The target is a PEGA domain protein from Bremerella.

Target sequence: MKTHAFSSLLVLLCLLFSGCGGNGIPRAAVQGTVTLDGKPIESGVIMFIPETVAPVALKITGGHYDSESDVNDRRGAVIGHCSVQIFANRPTGRSYTDVMTGEKMEETKQFVPAKYNERTELTAEVEAGRQTIDFHLES

Starting minibinder sequence: MDEFLERLFRQLKREFPGVTREEFREVLEEAEREDPEFVEELLEFMERVRGGEFDESEFEVLYYQFLYYFRRYRERRRRRR

Predicted structure:
Amino acid sequence: MKTHAFSSLLVLLCLLFSGCGGNGIPRAAVQGTVTLDGKPIESGVIMFIPETVAPVALKITGGHYDSESDVNDRRGAVIGHCSVQIFANRPTGRSYTDVMTGEKMEETKQFVPAKYNERTELTAEVEAGRQTIDFHLES
Amino acid sequence: MDEFLERLFRQLKREFPGVTREEFREVLEEAEREDPEFVEELLEFMERVRGGEFDESEFEVLYYQFLYYFRRYRERRRRRR
């Protein structure tokens, strides 16, 4: 328990290399365009799901995602083969009142076909470096 | 339960009406074992929400990442009975 001083030195040395993953899993920067029936997905989520380790989830904005600028996780996708899931929601036109805040909320529903999310047929090969991986989906 | 965790649970319950608070807690425990970095991100978001900062895009990403673990949890429990 009194080893914090020595641990701080080792942590500092690791930080000098910048960009190493927390658990040593190799990762790469990914970005790309996501469309459905030729139209950009304006707001959604894309997940890169490797076989044996945790997935990475990125925000789609304006038909685009970019791991280096994402608000949540800038580590990038795990290098190797992965499954990909894409989600997006649209308003249904109905509203409800949030029971916790009393605020009016809009009801939404997911509109990307299940073959691209829950039962995904999408895959990607993530390689070292920074790369572009586009997804042009059809309903 | 924390205000953010309550929002997460209610979002989950809208998609899966039969989910219980016990199952919700169990999913979080499994996610911590399998993806401690995700749980750390979740906790950091909770602190920002407690400080008055709620980012809808960040919540959406966290929700779908949580949903990944929830679906795995349900699949494992169905196979075990």
């Amino acid at each position: 328990m009194k080893t914090h001083a020595f641990s701080s030195l080792l942590v500092l040395l690791c930080l000098l290399f910048s960009g190493c993953g927390g658990n040593g899993i190799p990762r790469a920067a990914v970005q790309g365009t996501v469309t459905l029936d030729g139209k950009p997905i304006e707001s959604g989520v894309i997940m890169f799901i490797p076989e044996t380790v945790a997935p990475v989830a990125l925000k789609i904005t304006g038909g685009h995602y970019d791991s280096e600028s994402d608000v949540n996780d800038r580590r990038g996708a795990v290098i190797g083969h992965c499954s990909v899931q894409i989600f997006a929601n649209r308003p249904t036109g109905r509203s409800y009142t949030d029971v916790m805040t009393g605020e009016k909320m809009e009801e939404t529903k997911q509109f990307v076909p299940a073959k691209y999310n829950e039962r995904t047929e999408l895959t990607a090969e993530v390689e070292a470096g920074r790369q572009t991986i586009d997804f042009h989906l059809e309903s | 339960m924390d205000e953010f965790l309550e929002r997460l649970f209610r979002q989950l319950k809208r998609e899966f009406p039969g989910v219980t608070r016990e199952e919700f807690r169990e999913v979080l425990e499994e996610a911590e074992r399998e993806d401690p970095e995700f749980v750390e991100e979740l906790l950091e978001f909770m602190e920002r929400v407690r400080g008055g900062e709620f980012d809808e895009s960040e919540f959406e990403v966290l929700y779908y990442q949580f949903l990944y673990y929830f679906r795995r949890y349900r699949e494992r429990r169905r196979r075990r009975r």

All structures and binding outcomes described here are computed, not measured.

The first round introduces E3->L/R14->K/S57->Y into the binder, and predicted affinity falls. L3 still rests against target M100, and Y57, like the serine, lies against target K59. The clearest difference is at position 14, where arginine packs against and hydrogen-bonds to target Y96 but lysine only grazes it. That may account for the loss, although the three effects cannot be separated. The starting design remains the parent sequence, the best so far and the basis for the next round.

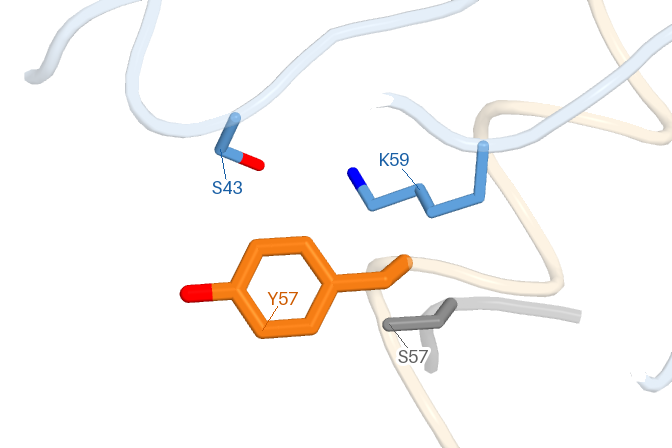
Binder S57->Y beside target S43 and K59, with the old side chain in gray, the new one in orange and target residues in blue. These views use one predicted model apiece and draw its polar contacts as dashes; a bond that most other predictions lack is treated as absent in the text.

In round 2, R14->M in helix 1 gives a poorer predicted binder. Methionine is long and flexible but lacks the guanidinium group; it makes no hydrogen bond to target Y96 and scarcely reaches the ring. Binder E37 also stops packing against target R75. Since lysine gives up the same Y96 contacts, arginine appears to suit this arrangement of helix 1 better than either replacement.

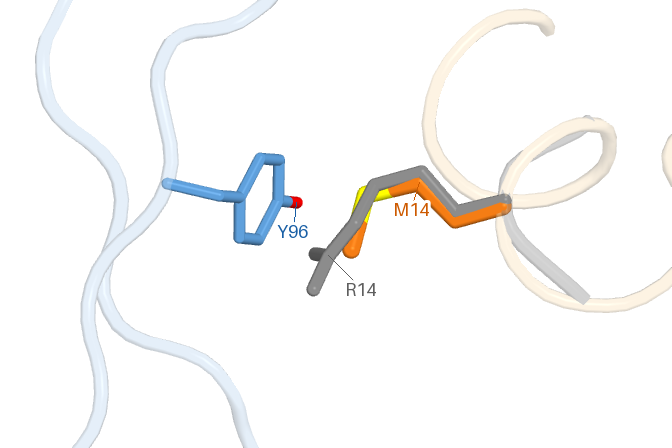
Binder R14->M near target Y96, with the old binder superimposed on the new pose.

Round 3 tests R71->Y in helix 4, which is expected to reduce affinity. The arginine forms a salt bridge with E118 in a target loop. Tyrosine keeps touching E118 and also reaches target F87, but it carries no charge. The binder shifts, and its E37 loses packing against target R75. The added aromatic contact apparently cannot repay the lost ion pair.

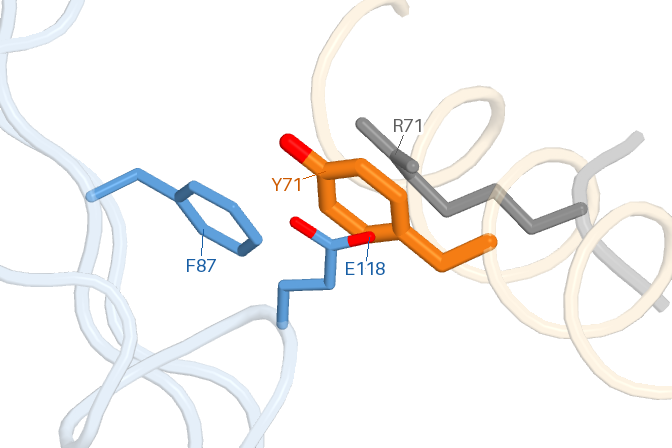
Binder R71->Y with target F87 and E118.

With D35->W/V61->N/Y64->V in round 4, predicted affinity decreases. W35, in a binder loop, extends the contact with target A54 to V53. In helix 4, N61 hydrogen-bonds to the backbone of target A57 but leaves K59, while V64 gains target M47 and forfeits the hydrogen bond to N89. The binder also moves. A polar amide and a smaller side chain may fit these largely nonpolar strands poorly, but no single substitution can be blamed.

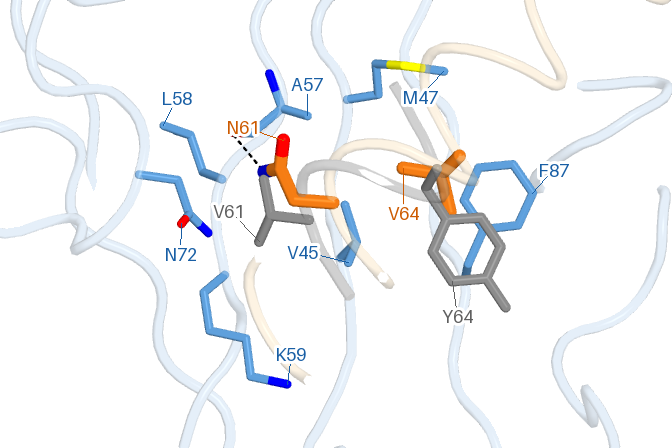
Binder V61->N/Y64->V among target V45, M47, A57, K59, N72 and F87.

Round 5 makes Q65->M in helix 4, and the result is a predicted gain. Glutamine contacts only target A57, whereas methionine, in an adjusted pose, lies against both P55 and A57. Proline and alanine offer no side-chain hydrogen bonds, so a flexible nonpolar residue plausibly matches them better than an amide. This design becomes the parent sequence.

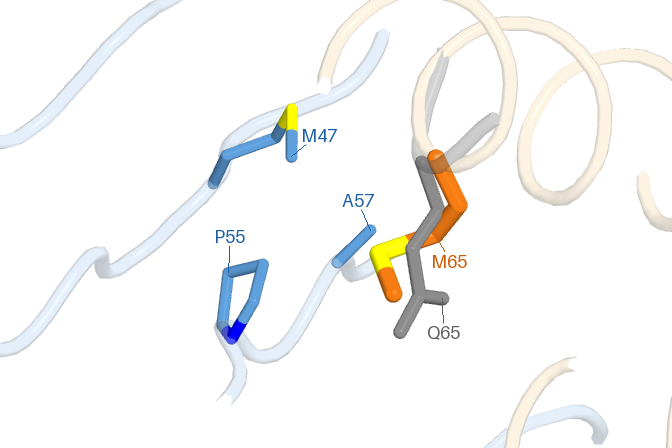
Binder Q65->M with target M47, P55 and A57.

Round 6 combines V61->M/Y64->E/Y68->F, and predicted affinity falls sharply. M61 trades target K59 and N72 for V45 and L58, and F68 retains the tyrosine's contacts with target M47, I49 and P55. E64 keeps only target F87, losing V45 and the hydrogen bond to N89; binder E60 also comes away from target V45. A carboxylate against a hydrophobic patch is a likely cost, though it is not tested alone.

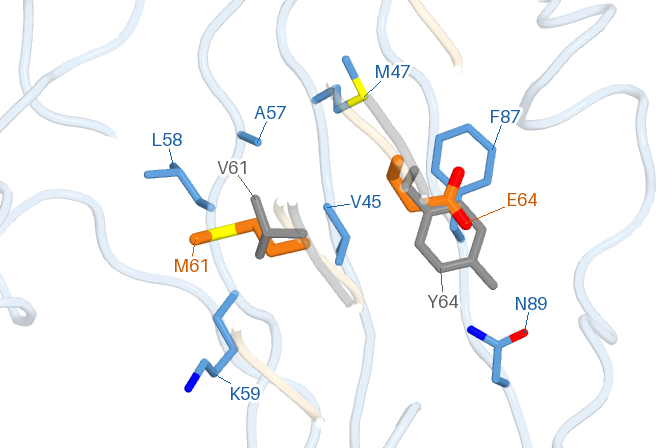
Binder V61->M/Y64->E facing target V45, A57, L58, K59, F87 and N89.

The round 7 variant, D35->W/L62->N/R71->I, is a far poorer predicted binder. W35 again covers target V53 and A54, N62 loses a marginal contact with target N72, and I71 touches target E118 without the salt bridge. As the binder repositions, helix 1 rearranges its contacts along target residues 98 to 100, and binder S57 and V61 leave target K59. The missing charge at 71 echoes round 3, but the other substitutions may contribute.

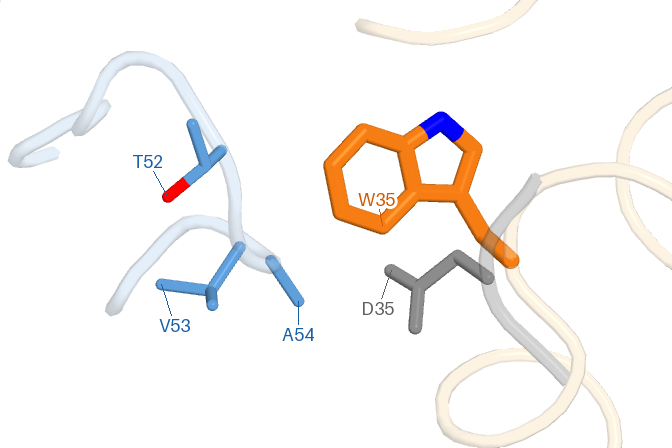
Binder D35->W near target T52, V53 and A54, with the old binder overlaid on the new pose.

In round 8, D35->M/E37->I/Y64->V brings a large predicted loss. M35 keeps the contact with target A54, but I37, in helix 3, cannot form the glutamate's salt bridge with target R75. V64 again gains target M47 while losing the hydrogen bond to N89, and the pose changes. Removing these polar interactions together may outweigh any benefit from the more hydrophobic side chains.

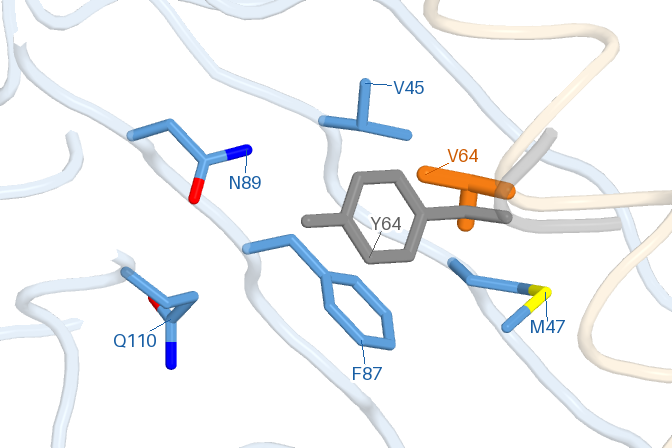
Binder Y64->V with target V45, M47, F87, N89 and Q110.

Round 9 places L43->E in helix 3 and leaves predicted affinity about the same. Neither side chain engages the target consistently, which may explain why such a marked chemical change is tolerated even though the binder shifts. The parent sequence keeps its leucine.

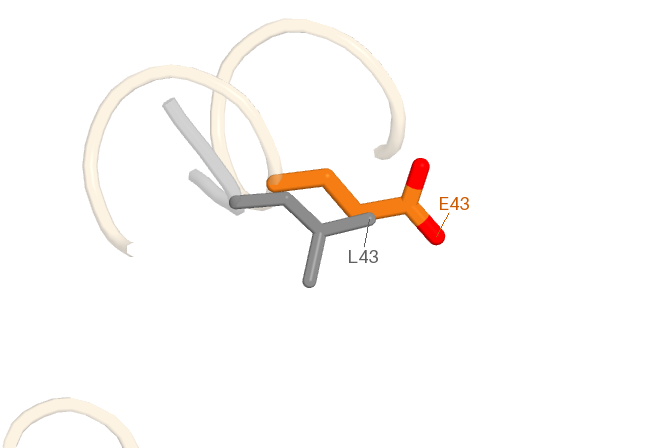
Binder L43->E, with no target residue near enough to show.

Y68->M, in round 10, is expected to reduce affinity greatly. From helix 4, methionine meets the same target residues as tyrosine, namely M47, I49 and P55, so the contacts alone do not explain the result. One possibility is that a broad, rigid ring fills this hydrophobic surface more closely than a thin, flexible chain and loses less freedom on binding.

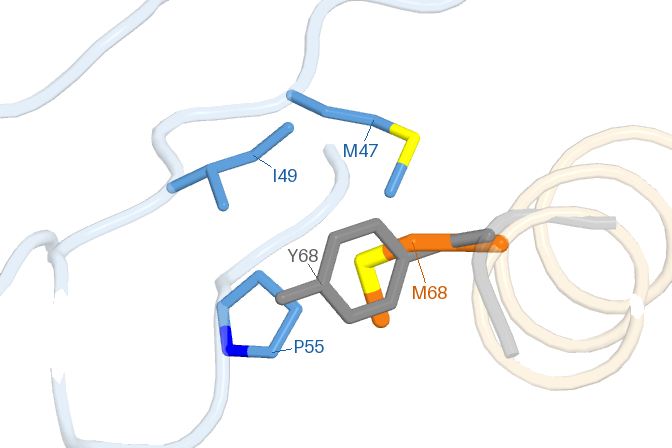
Binder Y68->M against target M47, I49 and P55.

After R10->Y/D35->N/E37->L in round 11, predicted affinity is essentially unchanged. In the current parent sequence, R10 pairs with target D98 and touches M100; tyrosine contacts target V99 instead. N35 stays against target A54, and L37 loses the salt bridge to target R75. Binder R7 takes over the pairing with D98, perhaps offsetting part of the cost. None of these substitutions is retained.

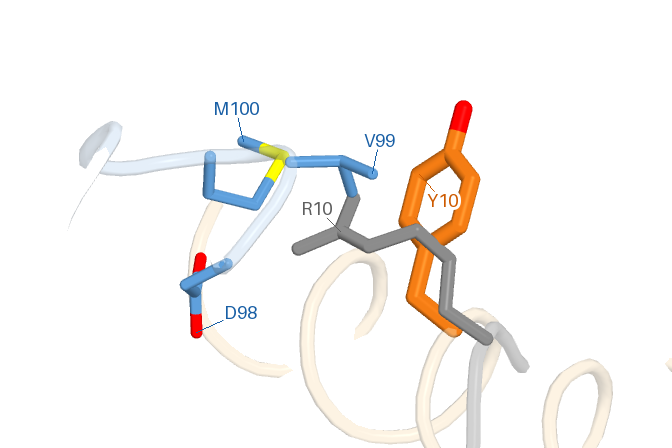
Binder R10->Y alongside target D98, V99 and M100.

Round 12 tries V39->I in helix 3, with no appreciable predicted gain or loss. The substitution adds one methylene group at a position that has no lasting contact with the target before or after. A neutral outcome fits so conservative a change, and valine stays.

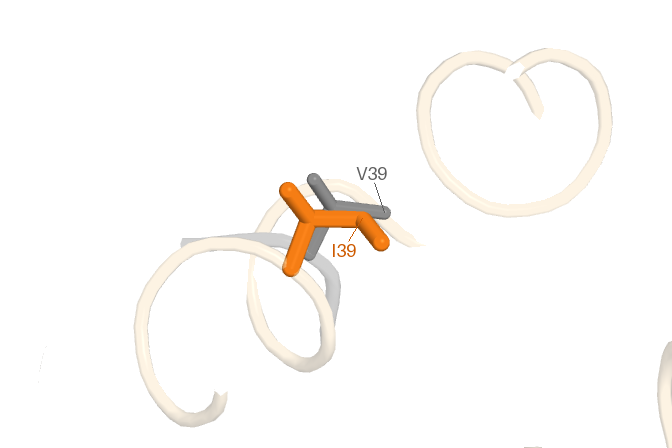
Binder V39->I, with no target residue within drawing range.

In round 13, R71->N yields a poorer predicted binder. The short, neutral asparagine loses both the packing and the salt bridge with target E118. In the altered pose binder E3 touches target M100, evidently without making up the difference. Together with the tyrosine and isoleucine variants, this suggests that position 71 benefits from a positive charge able to reach E118.

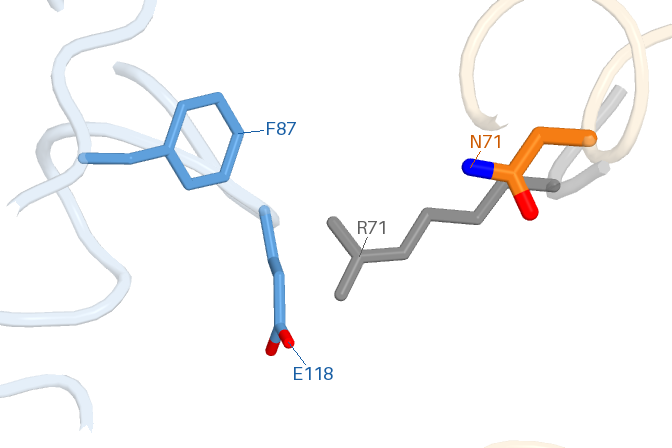
Binder R71->N with target F87 and E118.

Round 14 shortens an acidic side chain in helix 4 through E58->D, and predicted affinity holds roughly steady. Whereas glutamate only brushes target N72, aspartate packs against it, hydrogen-bonds to it and forms a salt bridge with target K59. However, binder E60 loses its own bridge to K59. The lysine has exchanged partners, which may be why the new contacts bring no net benefit, and the substitution is not kept.

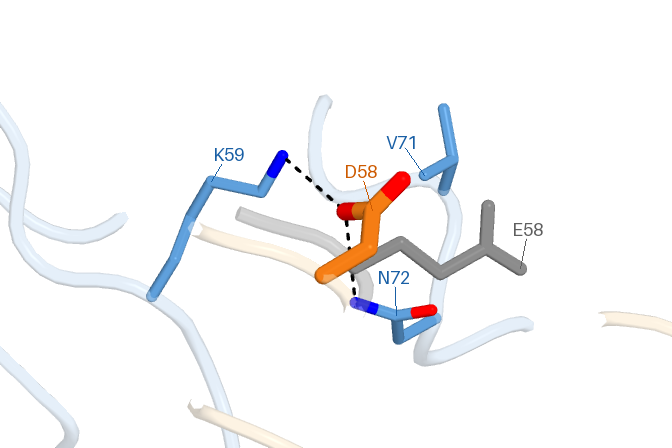
Binder E58->D near target K59, V71 and N72.

With D35->R in round 15, predicted affinity decreases steeply. Arginine keeps the contact with target A54, adds packing against V53 and hydrogen-bonds to the V53 backbone. These local gains do not account for the outcome. The binder moves and its R10 leaves target M100, so the longer, oppositely charged side chain may disturb the overall fit. The similarly sized asparagine, by contrast, belongs to the neutral variant of round 11.

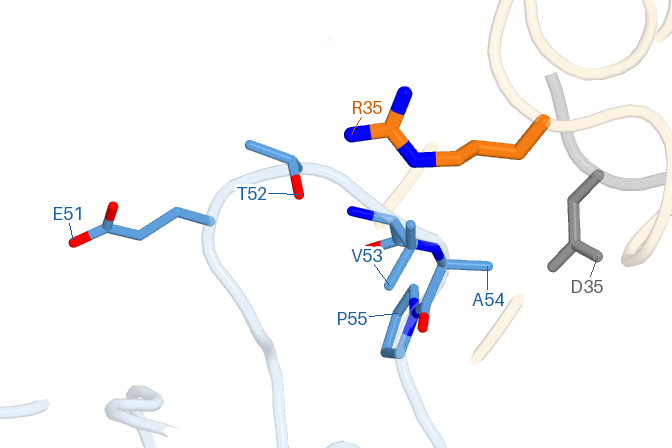
Binder D35->R beside target E51, T52, V53, A54 and P55.

Round 16 introduces E60->M in helix 4, and predicted affinity rises. Glutamate lies against target V45 and pairs with K59, whereas methionine only skims V45 and N89. Elsewhere, binder V61 gains target V45 and binder R7 pairs with target D98, while binder R10 and R14 release target M100 and Y96, respectively. These exchanges give no clear explanation, although removing a charge beside the nonpolar V45 may help helix 4 settle. M60 joins M65 in the parent sequence.

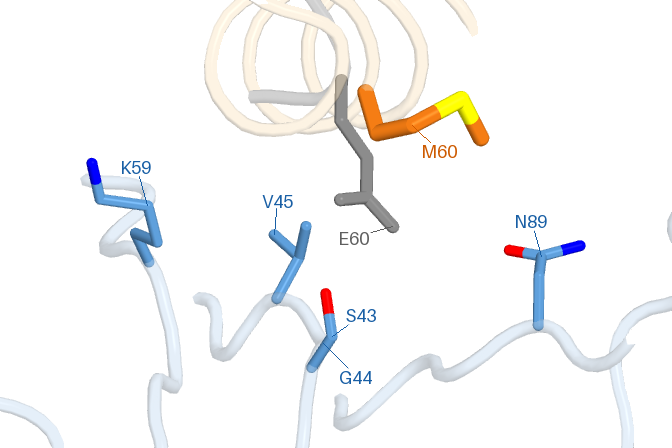
Binder E60->M with target S43, G44, V45, K59 and N89.

In round 17, E3->P/F4->L/S57->G is expected to enhance affinity. P3 gives up the contact with target M100, position 4 remains off the interface, and G57 retains only a trace of the serine's contact with target K59. The new interactions arise elsewhere: binder D55 forms a salt bridge with K59, and binder E41 meets target N72. Changes near the starts of helices 1 and 4 may let other residues fit better, but their individual roles are unresolved. All three enter the parent sequence.

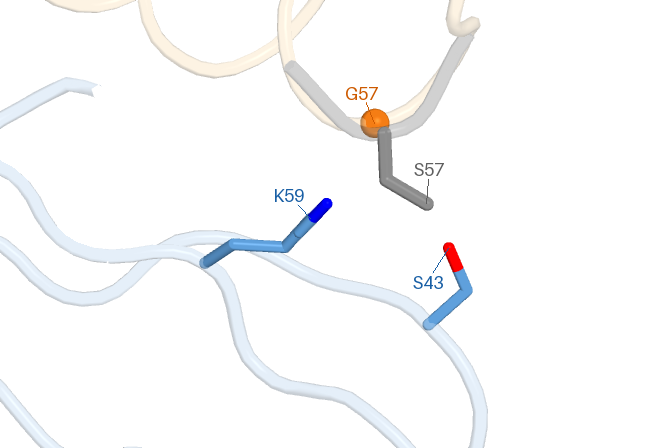
Binder S57->G beside target S43 and K59.

Round 18 applies E30->A/Y64->A/R71->K and produces a predicted loss. Position 30, in helix 2, has no persistent target contact in either form. A64 touches target M47 and F87 but loses V45 and the hydrogen bond to N89. K71, although positive, hardly reaches target E118 and forms no salt bridge. Either interface substitution could be responsible, and the lysine's contacts suggest that arginine's reach and shape matter as well as its charge.

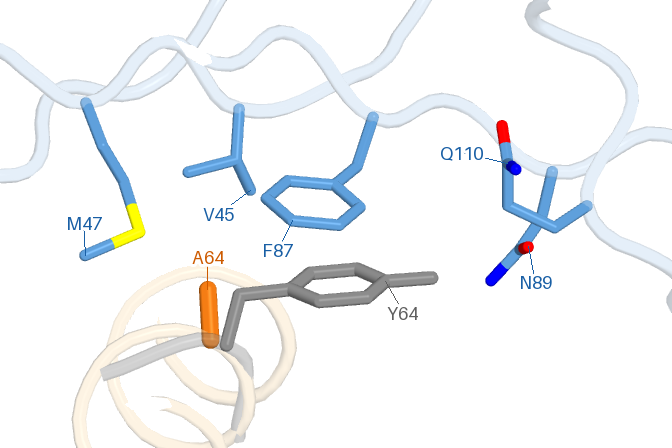
Binder Y64->A among target V45, M47, F87, N89 and Q110.

The best design overall comes from round 17. It carries E3->P/F4->L/S57->G/E60->M/Q65->M and is a far better predicted binder than the starting design, with a confidently modelled interface.

Final sequence: MDPLLERLFRQLKREFPGVTREEFREVLEEAEREDPEFVEELLEFMERVRGGEFDEGEFMVLYYMFLYYFRRYRERRRRRR

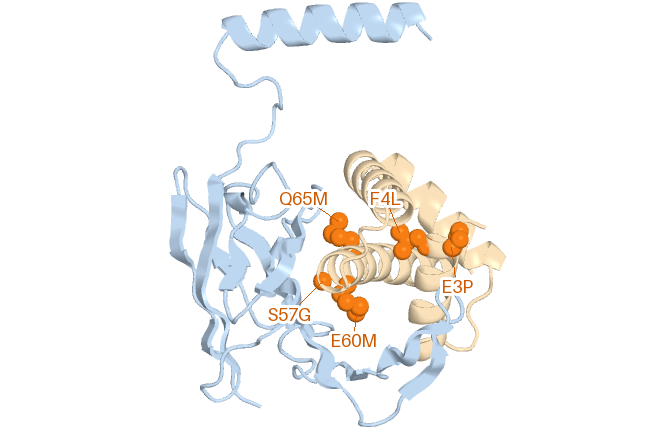
The final complex, with the target in pale blue, the binder in pale orange and side chains that differ from the start as orange spheres.

Against this target, the predictions favor a binder whose helix 4 lays a mostly hydrophobic face across the strands and the neighbouring loop. Binder V61 covers target V45, A57 and K59, and binder Y64 combines packing against target V45 and F87 with a hydrogen bond to N89. Every variant lacking Y64 fares worse, though each also carries other substitutions. Single substitutions support methionine over glutamine at 65, against target P55 and A57, and tyrosine over methionine at 68, against target M47, I49 and P55. Methionine is also preferred to glutamate at 60, despite making little direct contact.

Around this face, the predictions favor arginine at binder position 71 to pair with target E118, and a small polar residue at 35 beside target A54. Binder D55 and E37 supply salt bridges to target K59 and R75, although the latter is lost without net cost in one combination. Helix 1 matters early through R14 but makes no steady contact in the final interface. The changes to avoid are shrinking or charging position 64, removing the ring at 68, replacing R71, and placing arginine, or probably any bulky residue, at 35, even when the new side chain gains local contacts.